The surface covered by this binder is mostly greasy, with charges scattered around its rim. It belongs to a rhodanese domain-containing protein, and the binder is an 88-residue helical minibinder that lays its second and third helices across it. Everything below, structures and outcomes alike, comes from computer models; nothing has been tested at the bench. Each mutant was compared with the running best, the strongest design up to that point.

Target sequence: MDNYIRSLDMKAIVSAKVEADSFIEMYNKGEAILLDVRYGFEHKVWGLPFTCNIPLNELPDRLGELPNDKIIVCACPESCRSNIAKQYLSLKGFNAKILTCGMLTLMERLKGGKAKDLHLEA
Starting binder sequence: GRELRRRARRLERGFRELARRARDFDEDDEDARKLAEMAEALRRVAREVREEVDSDPEDREAREGVRALRDNLAAFTMLFPMLRAARQ

Computed backbone of the complex, before any changes:
Amino acid sequence: MDNYIRSLDMKAIVSAKVEADSFIEMYNKGEAILLDVRYGFEHKVWGLPFTCNIPLNELPDRLGELPNDKIIVCACPESCRSNIAKQYLSLKGFNAKILTCGMLTLMERLKGGKAKDLHLEA
Amino acid sequence: GRELRRRARRLERGFRELARRARDFDEDDEDARKLAEMAEALRRVAREVREEVDSDPEDREAREGVRALRDNLAAFTMLFPMLRAARQ
């Protein structure tokens, strides 16, 4: 926490965002997970099976479900809820980032045969 | 140019108020201390971005900084009710 605050500058607030390609690389190395902060009803309609879904309003009560040794890349369809989650998790001591342009951009990146670029656990 | 300068100044004012609110967040726990520290750090970043915009409003990093500040201000404002709800 102290190092995060001491190094906080203009570049740091811009670099808190993670592009889809960067997320895929980190995920494949076991360095990151994707946290989907949409409501449960949204997740029931559609979701990415490799993600962890914890609605933003439940996040304070469910921190124990998150790994402490990985980057938590927060996501929603676009950006608003994920930025709130990122700020909250950072305050709680997690290494949190935001998926740039949200889950929809990640889905577009992983269409068709490109889905194989993400290495799921068997 | 002039519009980006206005936005940067408005954002700086917003973070000044946010830092004031964080100092007045009446909690004696670690979360309240961290909230105040984060708010003060973000206020310093907002000043840095405003100064860069005043110096060179065409700078790409300055433009990106303004957009990031806007998103951070909205998100940080939501931390107050989230921290209160978590304590109940």
């Amino acid at each position: 926490m102290d190092n995060y605050i001491r190094s906080l500058d203009m570049k740091a607030i811009v670099s808190a965002k993670v592009e889809a390609d960067s997320f895929i690389e980190m995920y494949n190395k076991g360095e990151a997970i994707l946290l989907d902060v949409r409501y449960g009803f949204e997740h029931k309609v559609w979701g990415l099976p490799f993600t962890c879904n914890i609605p933003l309003n439940e996040l304070p009560d469910r921190l124990g479900e998150l790994p402490n040794d990985k980057i938590i890349v927060c996501a929603c369809p676009e950006s608003c809820r994920s930025n709130i989650a990122k700020q909250y998790l950072s305050l709680k001591g997690f290494n949190a980032k935001i998926l740039t342009c949200g889950m929809l951009t990640l889905m577009e990146r992983l269409k068709g045969g490109k889905a194989k670029d993400l290495h799921l656990e068997a | 140019g002039r519009e980006l300068r206005r936005r940067a100044r408005r954002l700086e004012r917003g973070f000044r108020e946010l830092a004031r609110r964080a100092r007045d967040f009446d909690e004696d726990d670690e979360d309240a201390r961290k909230l105040a520290e984060m708010a003060e750090a973000l206020r310093r970043v907002a000043r840095e971005v405003r100064e860069e915009v005043d110096s060179d409003p065409e700078d790409r990093e300055a433009r990106e900084g303004v957009r990031a500040l806007r998103d951070n201000l909205a998100a940080f404002t939501m931390l107050f009710p989230m921290l209160r709800a978590a304590r109940q």

On the target, the greasy ground was formed by Ile5, Leu8, Met10, Ile13, Val14, Leu56, Pro60, Ile84, Tyr88 and Leu91. Among the polar residues were Asp2, Lys17, Asn83, Gln87 and Lys92. In the starting design, binder helix 2 covered Ile5, Leu8, Met10 and Leu91, while helix 3 ran from Val14 and Ile13 to Gln87, Tyr88 and Pro60. Two salt bridges sat at the edges: binder Asp31 with target Lys92, and binder Asp71 with target Lys17.

The first mutant carried R44N, on helix 2, and ranked about level with the starting design, which stayed the running best. Arg44 had only grazed target Ile5, and Asn44 made no lasting contact at all. With so little interaction to lose, a flat result is unsurprising.

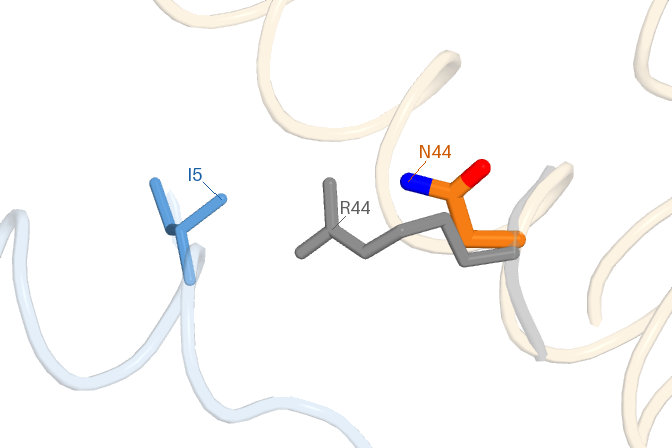
R44N beside target Ile5, with the old side chain in gray, the new one in orange and the target residue in blue. Dashes in these pictures mark polar contacts in a single prediction; some don't hold up in repeat predictions, and the text doesn't count them.

F76L, on helix 3, was predicted to bind more tightly than the starting design and became the running best. Phe76 had made only slight contact with target Gln87, whereas Leu76 settled against it. Elsewhere, binder Leu35 lost its contact with Leu91, and Val45 lost Leu8 and Ile13. The gain therefore did not come from more contacts overall; perhaps the smaller, flexible leucine simply suited the space beside Gln87 better.

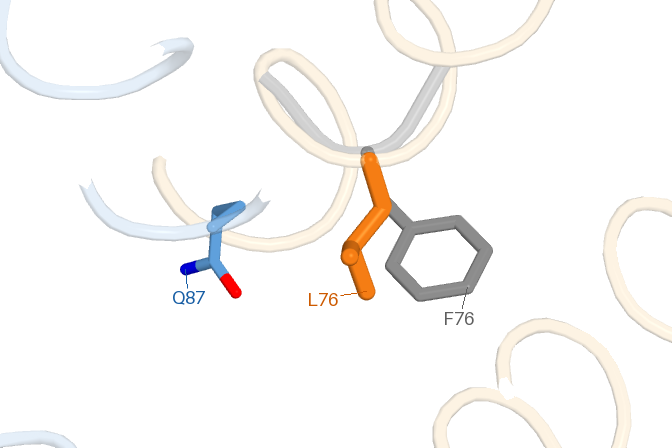
F76L beside target Gln87.

The next mutant combined A41F + L79W, and its predicted affinity decreased sharply, so the running best was unchanged. Ala41, on helix 2, had rested on target Leu8, and Leu79, on helix 3, had covered Gln87 and Tyr88. With the two larger aromatic side chains, the model could no longer place the binder reliably. Excess bulk is a likely cause, but the pair cannot show which change did the harm.

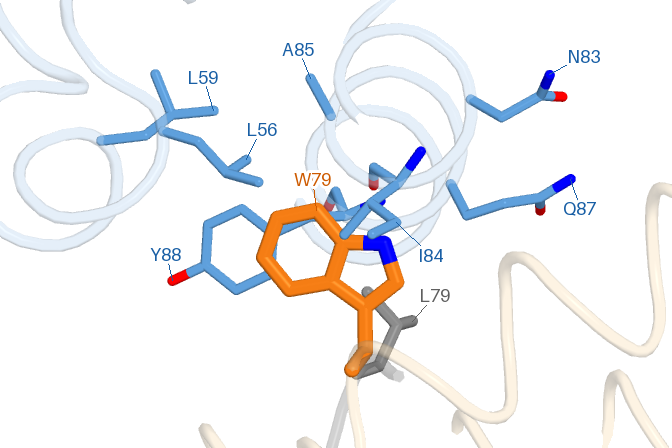
L79W laid onto the pose of the earlier design, near target Leu56, Leu59, Asn83, Ile84, Ala85, Gln87 and Tyr88.

V45I + A86G ranked lower than the running best and was not carried forward. Ile45, on helix 2, kept Val45's contacts with target Asp9 and Met10 and added Leu8. Gly86, near the end of helix 3, made only light contact with Pro60 and Asp61, much as Ala86 had with Pro60. Meanwhile, binder Ala41 lost its hold on Leu8. The contacts do not settle the matter, and the two changes cannot be judged separately here.

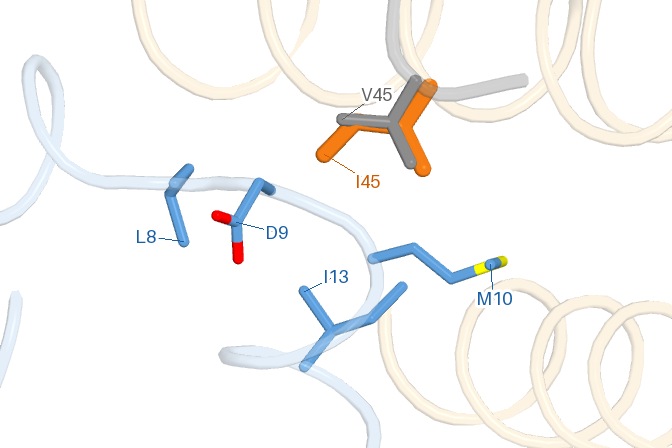
V45I beside target Leu8, Asp9, Met10 and Ile13.

L79A, a single change on helix 3, was predicted to bind far more weakly, leaving the running best in place. Leu79 had lain against target Gln87 and Tyr88; with Ala79, the model found no dependable arrangement of the complex. Alanine is probably too small to fill the space that leucine had occupied there.

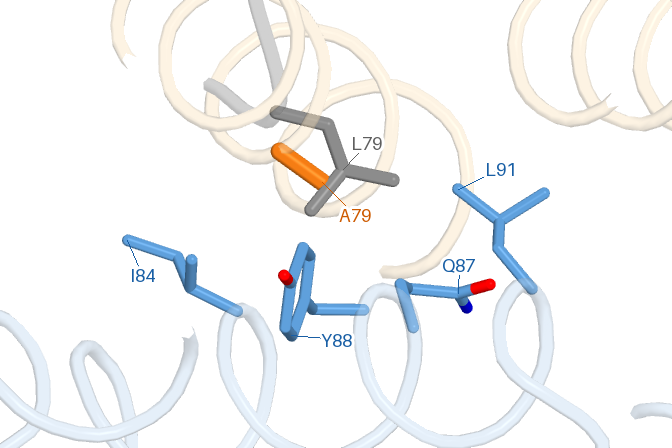
L79A beside target Ile84, Gln87, Tyr88 and Leu91.

A68N, also on helix 3, left the predicted affinity roughly where it was, and the running best stood. Ala68 had nestled against target Ile13 and Val14. Asn68 gave up both contacts and formed a hydrogen bond to Lys17 instead. A polar contact gained for greasy ones lost may have come out even.

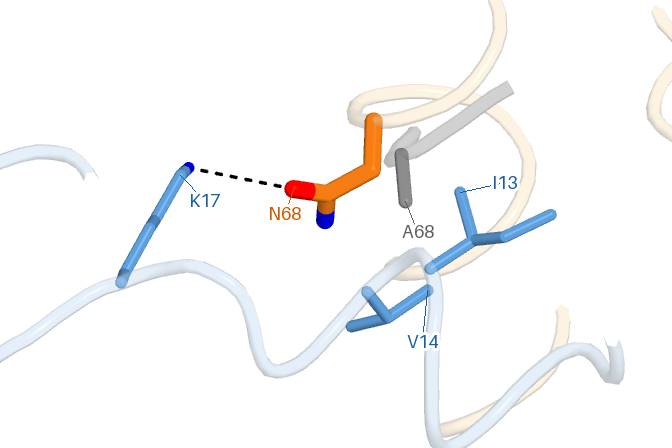
A68N beside target Ile13, Val14 and Lys17.

A86V ranked lower than the running best, which was kept. Ala86 had only brushed target Pro60, while the larger Val86 pressed firmly against it. More contact did not bring a better prediction. One possible reason is that valine is less at ease in a helix than alanine, which is also true of the glycine tried here earlier as half of a pair.

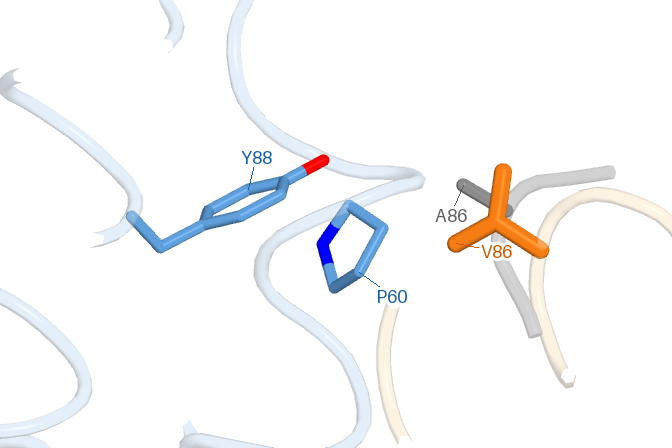
A86V beside target Pro60 and Tyr88.

L69P, in the middle of helix 3, caused a large drop in predicted affinity and was dropped. Leu69 had covered target Ile13; with Pro69, the complex could not be modelled with any confidence. Proline tends to break or kink a helix, so the damage probably reached well beyond this one contact.

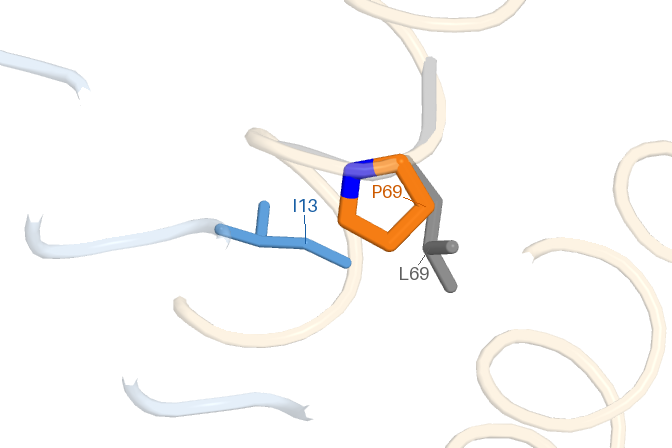
L69P beside target Ile13.

A75H made almost no difference to the ranking, and the running best remained. Ala75, on helix 3, had touched target Asn83, Ile84 and Gln87, while His75 kept only Asn83. The larger, more polar side chain brought no clear benefit, but the loss of two neighbors carried no clear predicted cost either.

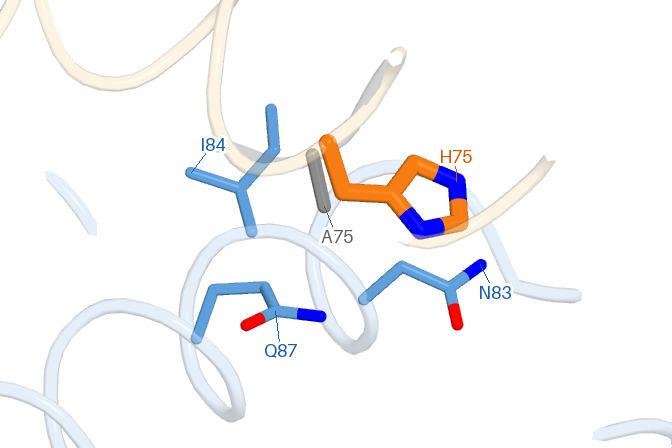
A75H beside target Asn83, Ile84 and Gln87.

E64S, on helix 3, was another near tie, so the running best did not change. Glu64 had made only glancing contact with target Val14, and Ser64 did the same. Removing a negative charge and shortening the side chain had little visible effect at this spot.

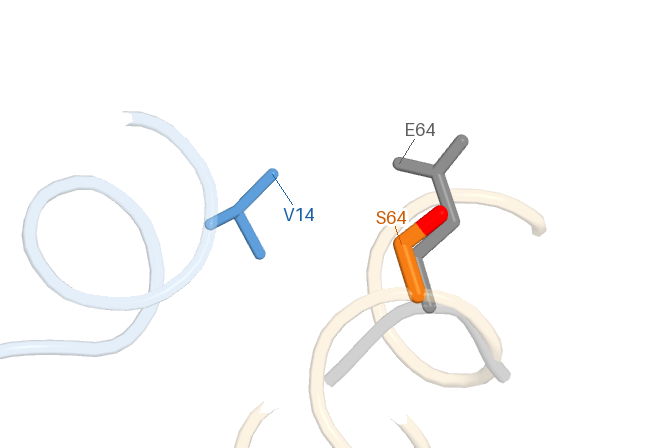
E64S beside target Val14.

E64Y + L69F was predicted to bind much more weakly than the running best, which was retained. Tyr64 gained a firm contact with target Val14, and Phe69 still covered Ile13, as Leu69 had. Binder Leu42 also reached Ile13, and the backbone of binder Asp71 formed a hydrogen bond to Asn83. Against that, Ala41 lost Leu8, and Ala68 lost both Ile13 and Val14. The added bulk may have pushed these smaller neighbors away, though the pair leaves open which aromatic was responsible.

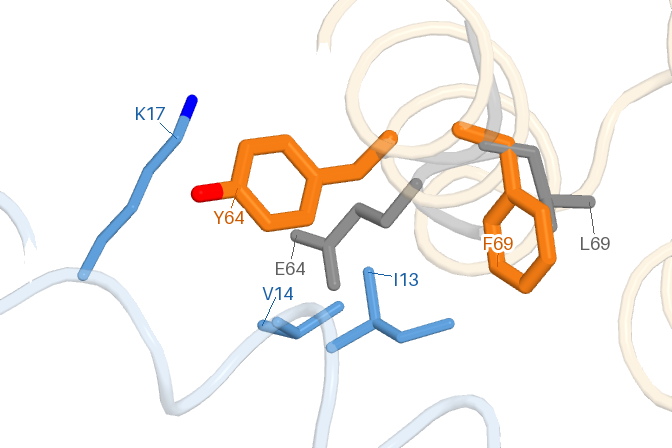
L69F and E64Y beside target Ile13, Val14 and Lys17.

E61Y + E64R ranked higher and became the running best. On helix 3, Glu61 had barely met target Met10, and Glu64 had barely met Val14. Tyr61 now covered both Met10 and Val14, and Arg64 also lay against Val14. Two longer side chains reaching a greasy patch offer a reasonable explanation, but the changes came together, so neither can claim the gain.

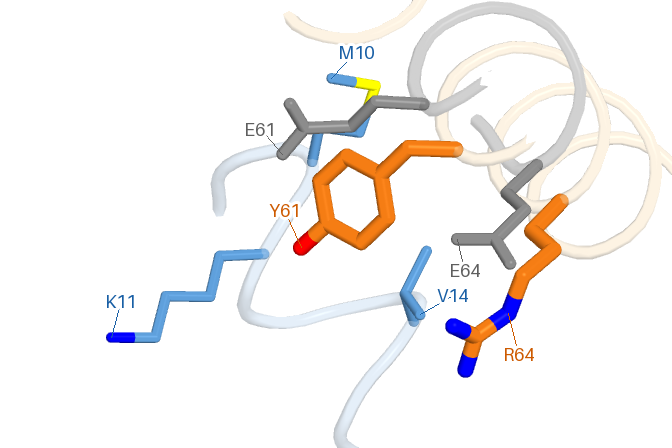
E61Y and E64R beside target Met10, Lys11 and Val14.

G65V, between those two positions on helix 3, was predicted to bind more tightly again and was carried forward as the running best. Gly65, with no side chain to offer, had only skimmed target Met10, Ile13 and Val14. Val65 packed properly against Met10, although Tyr61 lost its contact with Val14. The likely benefit is a greasy side chain where there had been none.

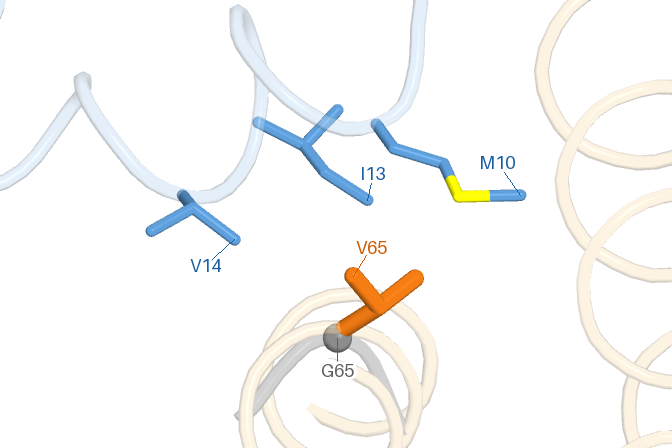
G65V beside target Met10, Ile13 and Val14.

A68N was then tried again, now on the updated design, and this time its predicted affinity increased, making it the running best. Ala68 had been touching target Ile13 alone. Asn68 kept that contact, added Lys17, and formed hydrogen bonds to both Lys17 and the backbone of Ile13. Binder Leu42 and Val45 also came to rest on Ile13. In the earlier attempt, asparagine had lost its greasy contacts; here it gained polar ones without that loss, which may explain the different result.

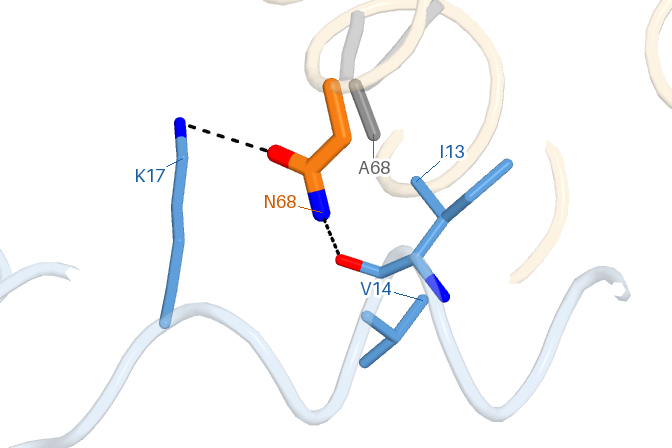
A68N in the updated design, beside target Ile13, Val14 and Lys17.

E37A, on helix 2, finished about even with the running best, which was left as it was. Glu37 had rested on target Ile5 while sitting close to Asp2, another negative charge. Ala37 removed that clash of like charges and still touched Ile5, and binder Met38 picked up Tyr4. The relief looked helpful on paper, yet the prediction barely moved, and the contacts do not say why.

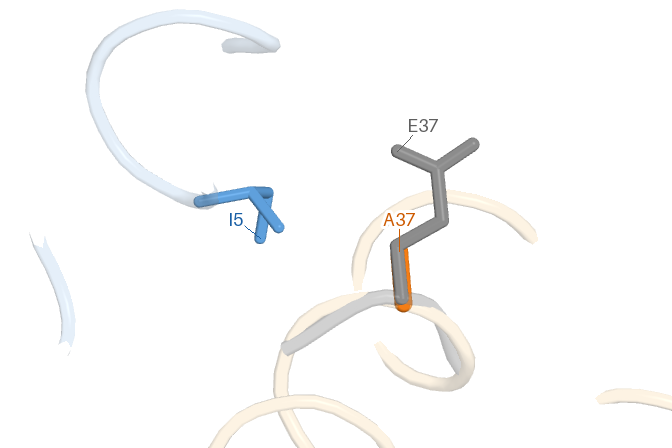
E37A beside target Ile5.

L42N, also on helix 2, ranked about the same, so the running best held. Leu42 had covered target Leu8 and Ile13; Asn42 kept Leu8, lost Ile13 and formed a hydrogen bond to Tyr4. Nearby, Met38 exchanged Ile5 for Met1 and Tyr4, and Arg44 formed a hydrogen bond to the backbone of Ile5. Val45 lost Ile13, and Ala75 lost Gln87. New polar contacts may have roughly paid for the greasy ones that went missing.

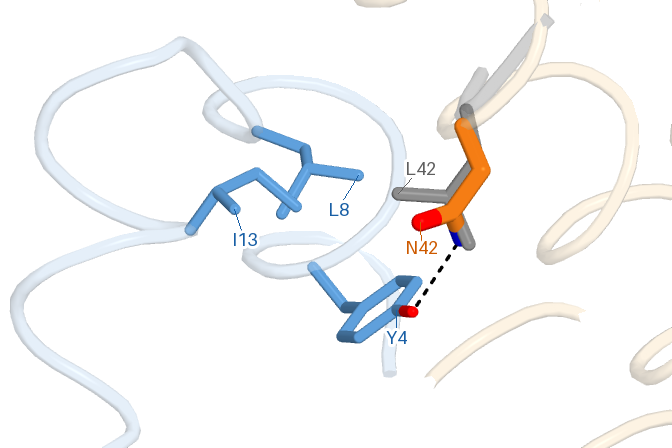
L42N beside target Tyr4, Leu8 and Ile13.

The best design overall was therefore the one carrying F76L, E61Y + E64R, G65V and A68N. It ranked far above the starting design, and its interface was modelled with confidence.

Final binder sequence: GRELRRRARRLERGFRELARRARDFDEDDEDARKLAEMAEALRRVAREVREEVDSDPEDRYARRVVRNLRDNLAALTMLFPMLRAARQ

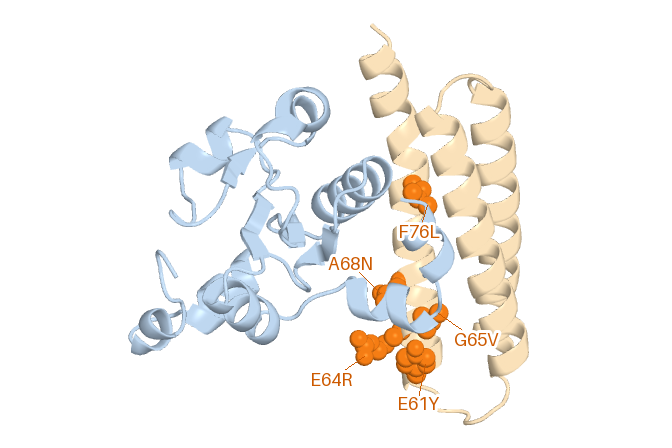
The whole final complex, with the target in pale blue, the binder in pale orange and the side chains that differ from the start shown as orange spheres.

What does this target want from a binder? The predictions favor a helix 3 that meets the greasy surface with well-sized side chains. Leu79, against Gln87 and Tyr88, is the clearest anchor: alanine there was ruinous, and tryptophan fared just as badly as part of a pair. Leu69, over Ile13, should also stay, since proline failed badly and phenylalanine failed in combination. Leucine is favored over phenylalanine at 76, beside Gln87.

Around Met10 and Val14, the predictions favor Tyr61 with Arg64, credited only as a pair, and Val65 in place of glycine. Reaching Val14 is no guarantee, because Tyr64 did so in a mutant that ranked far lower. Asn68 suits the stretch between Ile13 and Lys17, but its advantage appeared only after its neighbors had changed. At 86, small alanine is favored over valine, and probably over glycine.

Some positions look tolerant: 37, 42, 44 and 75 each accepted the one change tried with little predicted effect. Others, such as Asp31 near Lys92, Asp71 near Lys17, and Met82 over Leu56, Pro60 and Tyr88, make sensible contacts but were never varied, so their importance remains open. Above all, the predictions advise against proline within helix 3, against hollowing out position 79, and against adding aromatic bulk merely to gain contact.